# Mutating an antibody Fv against a PemK-like protein

Target, a PemK-like protein from Alphaproteobacteria: MAIREHPAQGTILVCDFDSSFKVPEMVKSRCVVVLSPKISGRPGLCTVVCLSTTDPDPVMSYHCRLDIDPPLPKPWMSSGVWVKGDMLYTVGFHRLNLLRLGKDRVGKRLYRWDTLAADQMQEVNACVLNGLGLGRLTRHL

Starting Fv, with VH and VL each numbered sequentially: VH: QVQLVQSGAEVKKPGASVKVSCKASGYTEKLKVYHWVRQAPGQGLEWMGYIFAKSGFAKYNEKFKGKATMTSDTSASTAYMELSSLRSDDTAVYYCARTLGVIVGMQYWGQGTTVTVSS VL: DIVMTQSPSTLSASVGDRVTITCKASQSVNYYLAWYQQKPGKAPKLLISDADYLESGVPSRFSGSGSGTEFTLTISSLQPDDFATYFCQQYNALPLTFGQGTKLEIK

A model of the two together, with the target as the first chain:
């Protein structure tokens, strides 16, 4: 279900990197973290940072590992993920979908709405700054 | 104040194993990672790997893969590093260090554990 | 692996001297470089992070500079407490790697 309004920073979403994206860009549907706040005068856009369940090789200064609780659902099936701080995207809401968690006992679709903890968001922000070559700013977070 | 206290010196024979402990105390909530670093006599420092304290996720320097096994006990605030199939060239001081993340300078160090492997 | 090479391996100096220790990386590490001081029988102590950021409690006579592949640690006026071994360490990529060390001895 595509988002209709800007989610809170630290929300985990699914981003549809469709046929317009090509390797080495991010492709396929991937979990992302909402990085930007809602910006007045900028409707329908959200800046996100990509997650990956694949270990980076090599691990670089712009990677950080998060423990996700509750774990990511199918198809990712993971309690731990890597933030790829060098892979930022500003995308339209039409690409961003709520993370589906299954259905409740009466068949209603459940979605993940919670955000990363504040200390996890500091780690996300740090690896993004490193990905932008702004790593000296991380001591101010 | 953060403190890391390591287990005492060990003398082992070749082929044995040893398990070094690193107990953390103080305000360590934000320190997610233990690193292990070795220093052979008269040699420099070598990074052996890291382990996330909470999840137990670990990654090893390829040089020590199969030699070292890192574990963490969150309830005891203690990390462990086990060395198997000891050889004389495993004689070294082994340090633990703690950091907020994986890719950082190491601010907090244990006092070191001397492991001596001799026949 | 990124190889860190320090020079000189040993440096003799007197109290009050200005000394410079160099660290070269086999490939760019940007500014993700730390300097450590180690005294015999003790753990390393972090002096400088991010190439030039002086850690809390470290005397201001210590300074770092450089980026990319070449870095320096400078002690502007040596004190007796400064005779030790110094290591650089890159943290741009795993595996984390250290320089071989520079032993600073009293002349």
């Amino acid at each position: 279900m595509a988002i209709r309004e800007h989610p809170a920073q630290g929300t985990i979403l699914v981003c549809d990197f469709d046929s317009s994206f090509k390797v080495p860009e991010m492709v396929k549907s991937r979990c992302v973290v909402v990085l930007s706040p809602k910006i007045s005068g900028r409707p329908g856009l959200c800046t996100v940072v990509c997650l990956s369940t694949t270990d980076p090789d090599p691990v670089m200064s712009y990677h950080c590992r998060l423990d996700i609780d509750p774990p990511l659902p199918k198809p990712w099936m993971s309690s731990g993920v890597w933030v790829k701080g060098d892979m930022l995207y500003t995308v339209g809401f039409h690409r961003l979908n709520l993370l589906r968690l299954g259905k409740d006992r009466v068949g209603k679709r459940l979605y993940r709405w919670d955000t990363l903890a504040a200390d996890q968001m500091q780690e996300v922000n740090a690896c993004v700054l490193n990905g932008l070559g702004l790593g000296r700013l991380t001591r101010h977070l | 104040q953060v403190q890391l206290v390591q287990s005492g010196a060990e003398v082992k024979k070749p082929g044995a194993s040893v398990k070094v402990s690193c107990k953390a105390s103080g305000y360590t909530e934000k320190l997610k990672v233990y690193h292990w670093v070795r220093q052979a006599p008269g040699q420099g420092l070598e990074w052996m790997g890291y382990i996330f304290a909470k999840s137990g996720f670990a990654k090893y320097n390829e040089k020590f893969k199969g030699k070292a096994t890192m574990t963490s006990d969150t309830s005891a605030s203690t990390a462990y590093m086990e060395l198997s199939s000891l050889r004389s060239d495993d004689t070294a001081v082994y340090y633990c260090a703690r950091t907020l993340g994986v890719i950082v300078g190491m601010q907090y160090w244990g006092q070191g554990t001397t492991v001596t492997v001799s026949s | 692996d990124i190889v860190m090479t320090q020079s000189p391996s040993t440096l003799s100096a007197s109290v009050g001297d200005r000394v410079t220790i160099t660290c070269k990386a086999s490939q760019s590490v940007n500014y993700y470089l730390a300097w450590y001081q180690q005294k015999p029988g003790k753990a390393p102590k972090l002096l400088i992070s991010d190439a030039d950021y002086l850690e809390s409690g470290v005397p201001s006579r210590f300074s770092g500079s450089g980026s990319g592949t070449e870095f320096t640690l400078t002690i502007s006026s040596l004190q007796p407490d400064d005779f030790a071994t110094y290591f650089c360490q890159q943290y741009n990529a795993l595996p984390l790697t250290f320089g071989q060390g520079t032993k600073l001895e009293i002349k």

All structures and binding outcomes here are predictions, with no measurements behind them.

## Step 1: Y to N at VL position 32

Problem: Does this CDR-L1 mutation weaken the interaction?

Solution: No, the predicted interaction tightens, and this variant becomes the parent. Tyrosine rests against target S61 and N130 but hydrogen-bonds only to N130. Asparagine bonds to both, suggesting that a short amide suits this polar spot. VH K59 also gains a salt bridge to target D55.

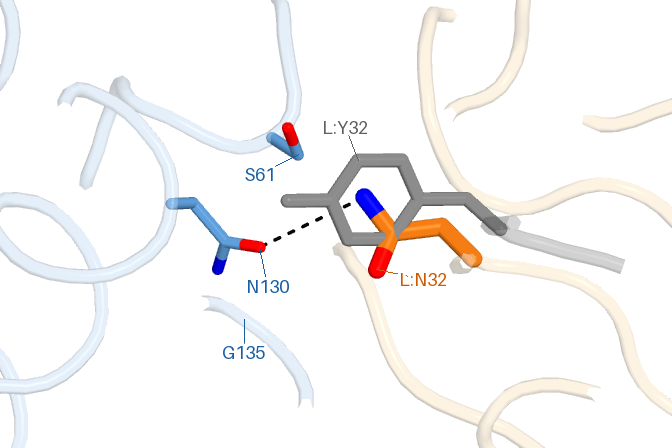
VL Y32 to N beside target S61, N130 and G135, with the old side chain gray, the new orange and the target blue. Only one of the repeated predictions is pictured each time, with dashes for its possible hydrogen bonds; the text follows the consensus of the predictions, so the two can differ.

## Step 2: Y to T at VL position 31

Problem: Is threonine here likely to hurt binding?

Solution: No, predicted binding holds steady, and the parent stays. Both residues touch target R136, so the ring seems dispensable.

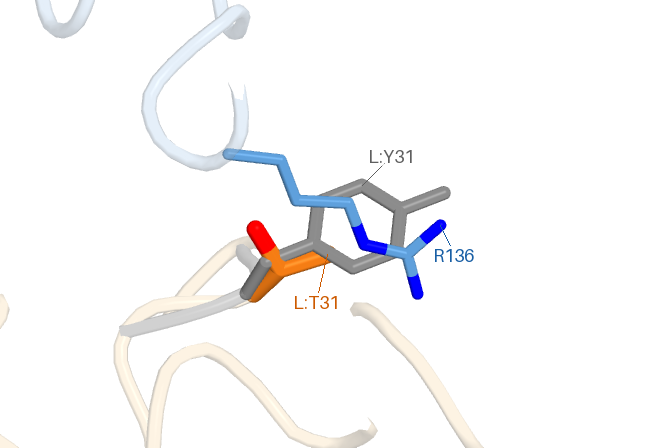
VL Y31 to T beside target R136.

## Step 3: N to Q at VL position 32, L to I at VL position 94

Problem: Do these mutations affect binding?

Solution: They seem to: predicted binding weakens sharply, and both are dropped. Glutamine still bonds to target S61 and N130, and isoleucine still meets target V59. VL N92 loses a hydrogen bond to target S61 and VH K59 its salt bridge, but this step cannot apportion blame.

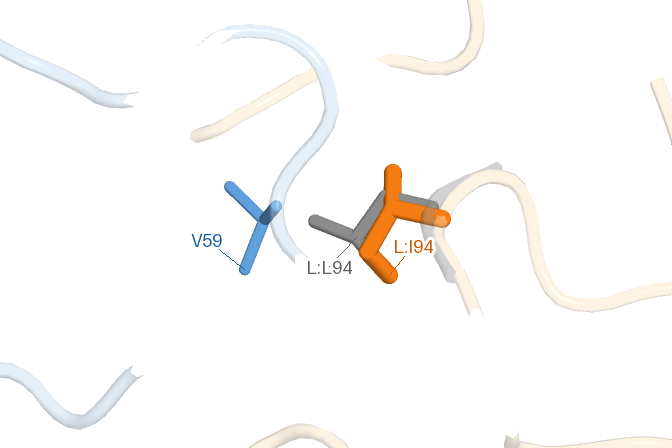
VL L94 to I beside target V59.

## Step 4: N to H at VL position 92, A to T at VL position 93

Problem: How would these CDR-L3 mutations change engagement?

Solution: Modelled engagement is essentially unchanged, so neither is kept. Histidine preserves the hydrogen bonds to target S61 and adds contact with M60, while threonine reaches target P58 as well as M60. The extra packing brings no evident benefit.

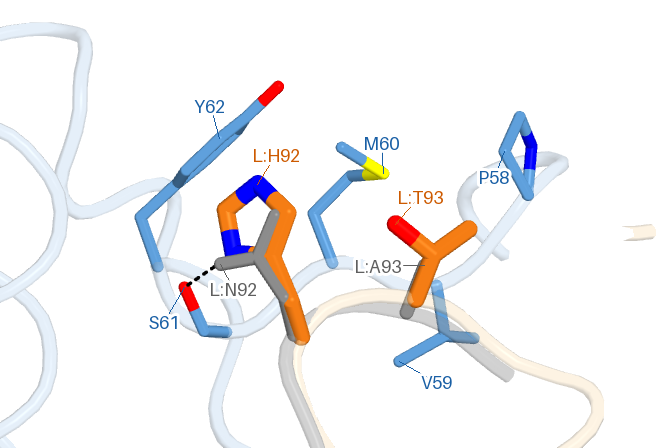
VL N92 to H and A93 to T along target P58 through Y62.

## Step 5: Y to F at VL position 53

Problem: Would this CDR-L2 mutation make the binder better?

Solution: Probably not; the prediction looks unchanged, and tyrosine stays. Either ring lies against target R139, so the hydroxyl appears to add little.

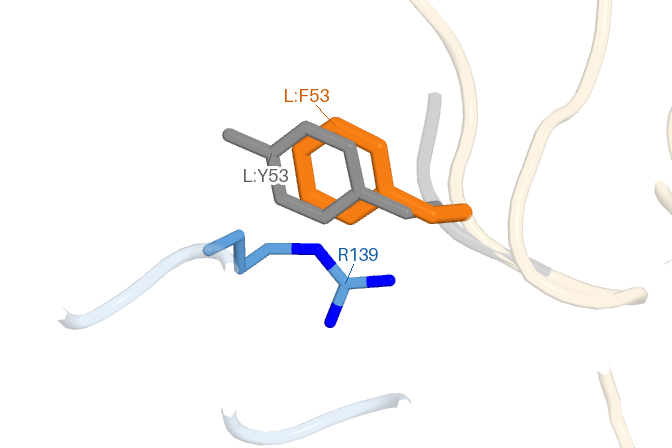
VL Y53 to F beside target R139.

## Step 6: L to I at VL position 94

Problem: Does this mutation alone weaken or strengthen the grip?

Solution: It greatly weakens the predicted grip and is rejected. This could account for step 3, leaving glutamine's effect unresolved. Both isomers touch target V59 and share a backbone hydrogen bond with it, so local contacts do not explain the loss. Farther away, VH K32, F52 and K59 lose contacts with target E123, R65 and D55, respectively. Perhaps branching nearer the backbone shifts how the Fv sits.

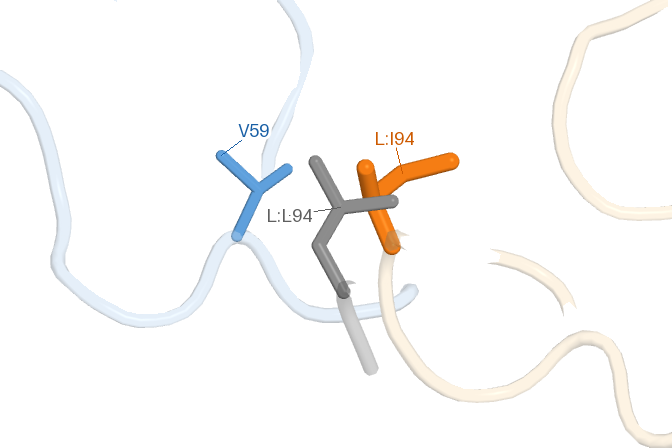
VL L94 to I beside target V59.

## Step 7: Y to E at VL position 53

Problem: Does glutamate here weaken the interaction?

Solution: Yes, the computed interaction weakens, and the parent stands. Glutamate keeps contact with target R139 and even adds a salt bridge, while VH K59 loses its bridge to target D55. Since tyrosine and phenylalanine both do better, a flat ring against this arginine may matter more than opposite charge.

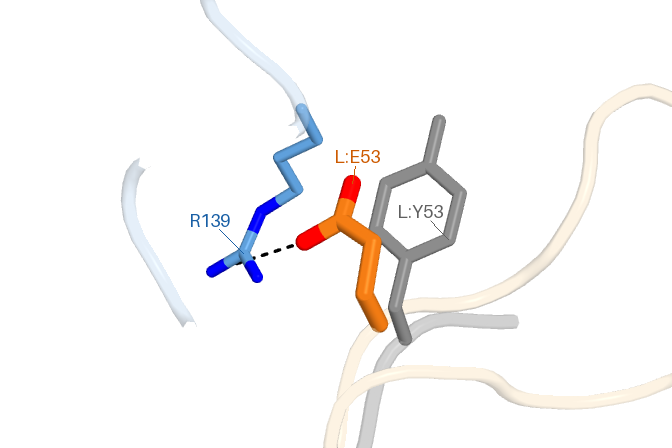
VL Y53 to E beside target R139.

## Step 8: Y to T at VL position 31, D to L at VL position 50

Problem: Is this pair likely to hurt binding?

Solution: No, it is predicted to help, and both enter the parent. Threonine maintains contact with target R136. Leucine, in CDR-L2, gives up aspartate's salt bridge to target R139 but still leans on that residue. Threonine alone is neutral in step 2, which points to leucine or the combination, though the contacts do not explain the gain.

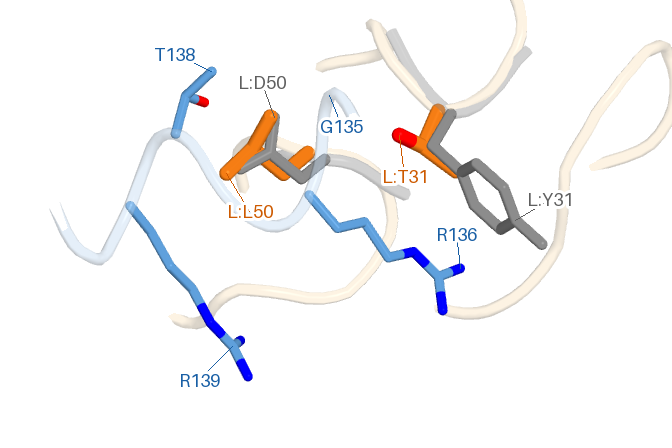
VL D50 to L and Y31 to T near target G135, R136, T138 and R139.

## Step 9: G to R at VH position 101

Problem: Does this CDR-H3 mutation affect binding?

Solution: It seems to: predicted binding improves, and arginine is carried forward. Glycine makes no lasting contact, whereas arginine lies against E123 and A126 on a target helix and forms a salt bridge with E123. Reach and charge plausibly both help. VH S55 also gains a hydrogen bond to target D67.

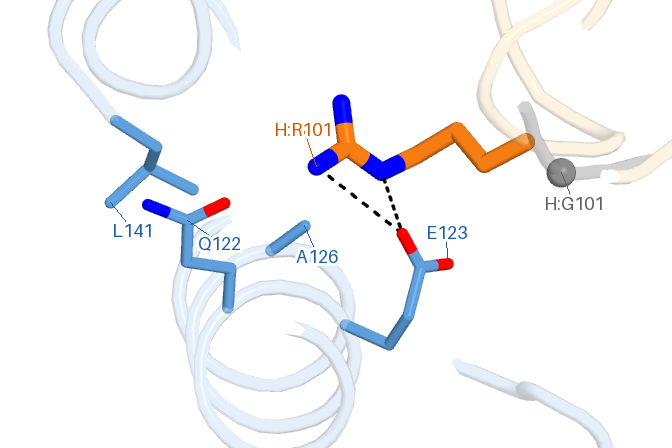
VH G101 to R near target Q122, E123, A126 and L141.

## Step 10: R to F at VH position 101, T to W at VL position 31

Problem: How would two aromatic replacements change engagement?

Solution: They weaken modelled engagement and are discarded. Phenylalanine covers target Q122, E123 and A126 but cannot form the salt bridge. Tryptophan, like threonine, touches target R136. Lost charge or added bulk could be responsible.

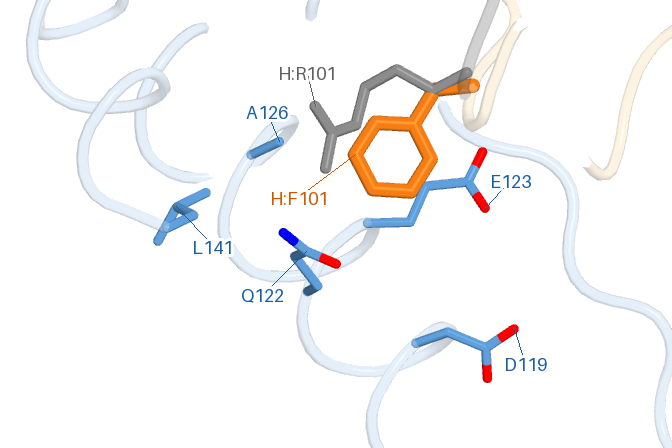
VH R101 to F near target Q122, E123 and A126.

## Step 11: L to D at VL position 50

Problem: Would restoring aspartate make the binder better?

Solution: Probably not; the prediction looks about the same, and leucine stays. Aspartate trades packing against target R139 for a salt bridge, and the tie cautions against crediting leucine alone for step 8. The bridge from VH K59 to target D55 also disappears, so its loss need not be costly.

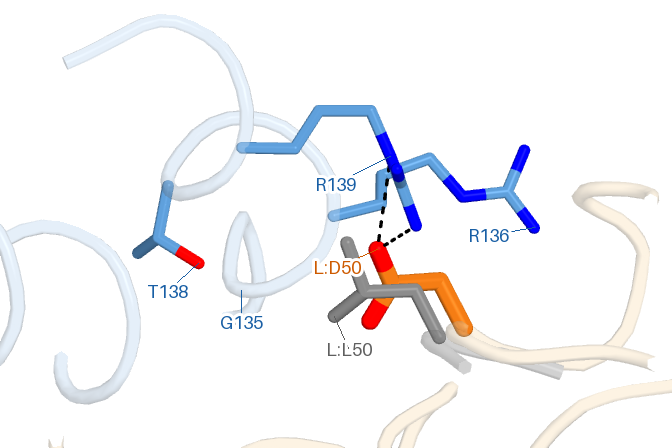
VL L50 to D near target G135, R136, T138 and R139.

## Step 12: S to T at VH position 55

Problem: Does this CDR-H2 mutation weaken or strengthen the grip?

Solution: Neither, the predicted grip is essentially unchanged, and serine remains. Both hydroxyls bond to target D67, and threonine's added packing there makes no apparent difference.

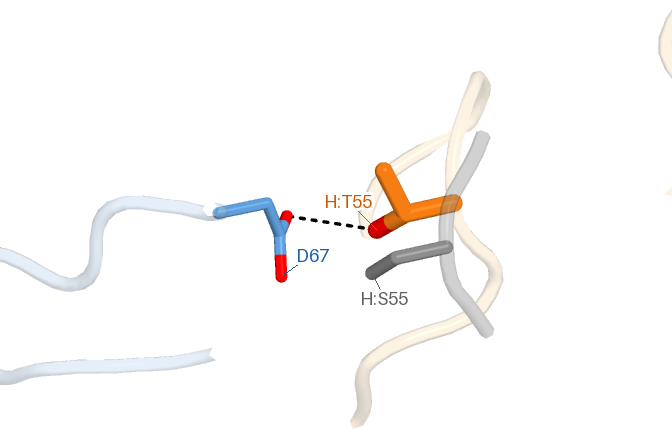
VH S55 to T beside target D67.

## Step 13: F to E at VH position 52, I to F at VH position 103

Problem: Do these mutations weaken the interaction?

Solution: No, the computed interaction tightens, and both join the parent. Glutamate replaces ring packing against target R65 with a salt bridge, although it sits near the likewise negative target D67. VH F103 spans target V59, M60 and S61, where isoleucine meets only S61. Either mutation could supply the gain, which comes despite VH S55 losing its hydrogen bond and VH R101 its salt bridge.

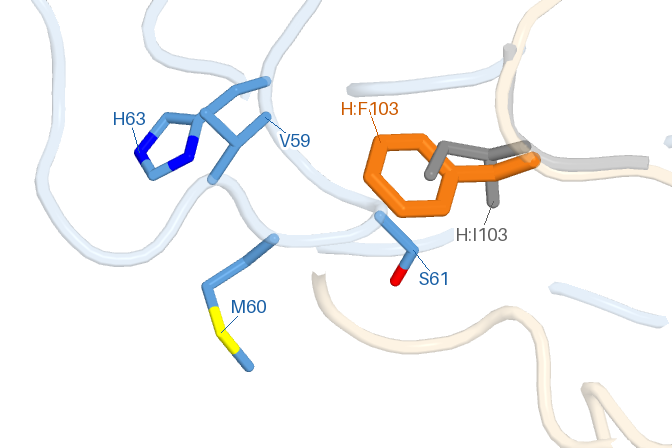
VH I103 to F near target V59, M60, S61 and H63.

## Step 14: F to Y at VH position 57, L to D at VL position 50

Problem: Is this more polar pair likely to hurt binding?

Solution: No, binding is expected to stay about the same, and neither is adopted. Tyrosine keeps the ring's contacts with target R65 and W82 and adds a hydrogen bond to D55. Aspartate regains the bridge to target R139. These bonds may only repay the cost of shedding water.

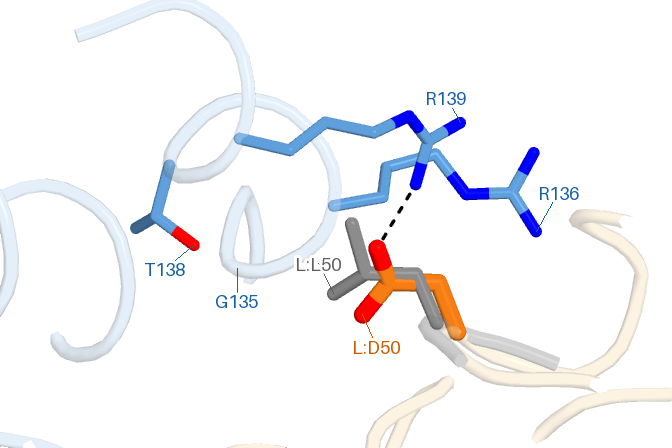
VL L50 to D near target G135, R136, T138 and R139.

## Step 15: F to Y at VH position 57, T to Y at VL position 31

Problem: Do two tyrosines affect binding?

Solution: They do not appear to in the prediction, so the parent is retained. VH Y57 again adds a bond to target D55, and VL Y31 touches target R136 as threonine does.

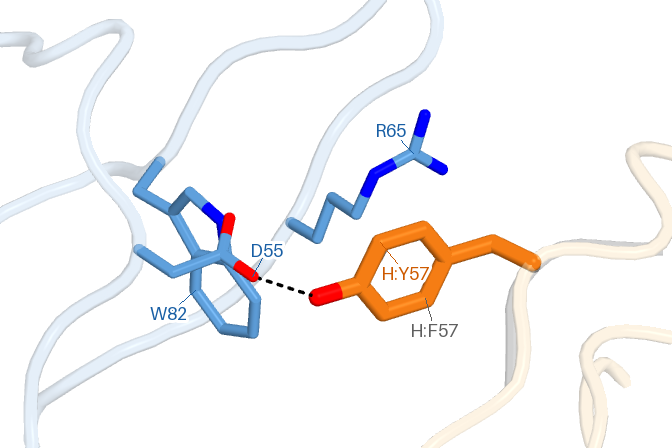
VH F57 to Y near target D55, R65 and W82.

## What the target wants

The best design comes from step 13 and is predicted to bind far better than the start. It carries VH E52, R101 and F103 with VL T31, N32 and L50.

Final sequence: VH: QVQLVQSGAEVKKPGASVKVSCKASGYTEKLKVYHWVRQAPGQGLEWMGYIEAKSGFAKYNEKFKGKATMTSDTSASTAYMELSSLRSDDTAVYYCARTLRVFVGMQYWGQGTTVTVSS VL: DIVMTQSPSTLSASVGDRVTITCKASQSVNTNLAWYQQKPGKAPKLLISLADYLESGVPSRFSGSGSGTEFTLTISSLQPDDFATYFCQQYNALPLTFGQGTKLEIK

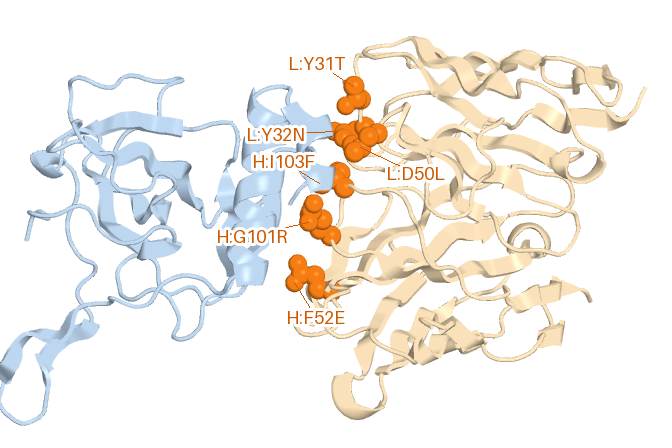
The final complex, with the target pale blue, the binder pale orange and side chains that differ from the start as orange spheres.

Around the target's V59 to S61 loop, the predictions favor leucine at VL 94 and a short amide at VL 32 that links target S61 and N130. They also favor an aromatic ring at VL 53 against target R139, and arginine at VH 101 against the helix bearing E123 and A126. An acid at VH 52 facing target R65 and a ring at VH 103 over the loop are supported as a pair.

VL 31 accepts threonine or tyrosine, and VL 50 leucine or aspartate. The predictions argue against isoleucine at VL 94, glutamate at VL 53, and VH F101 combined with VL W31.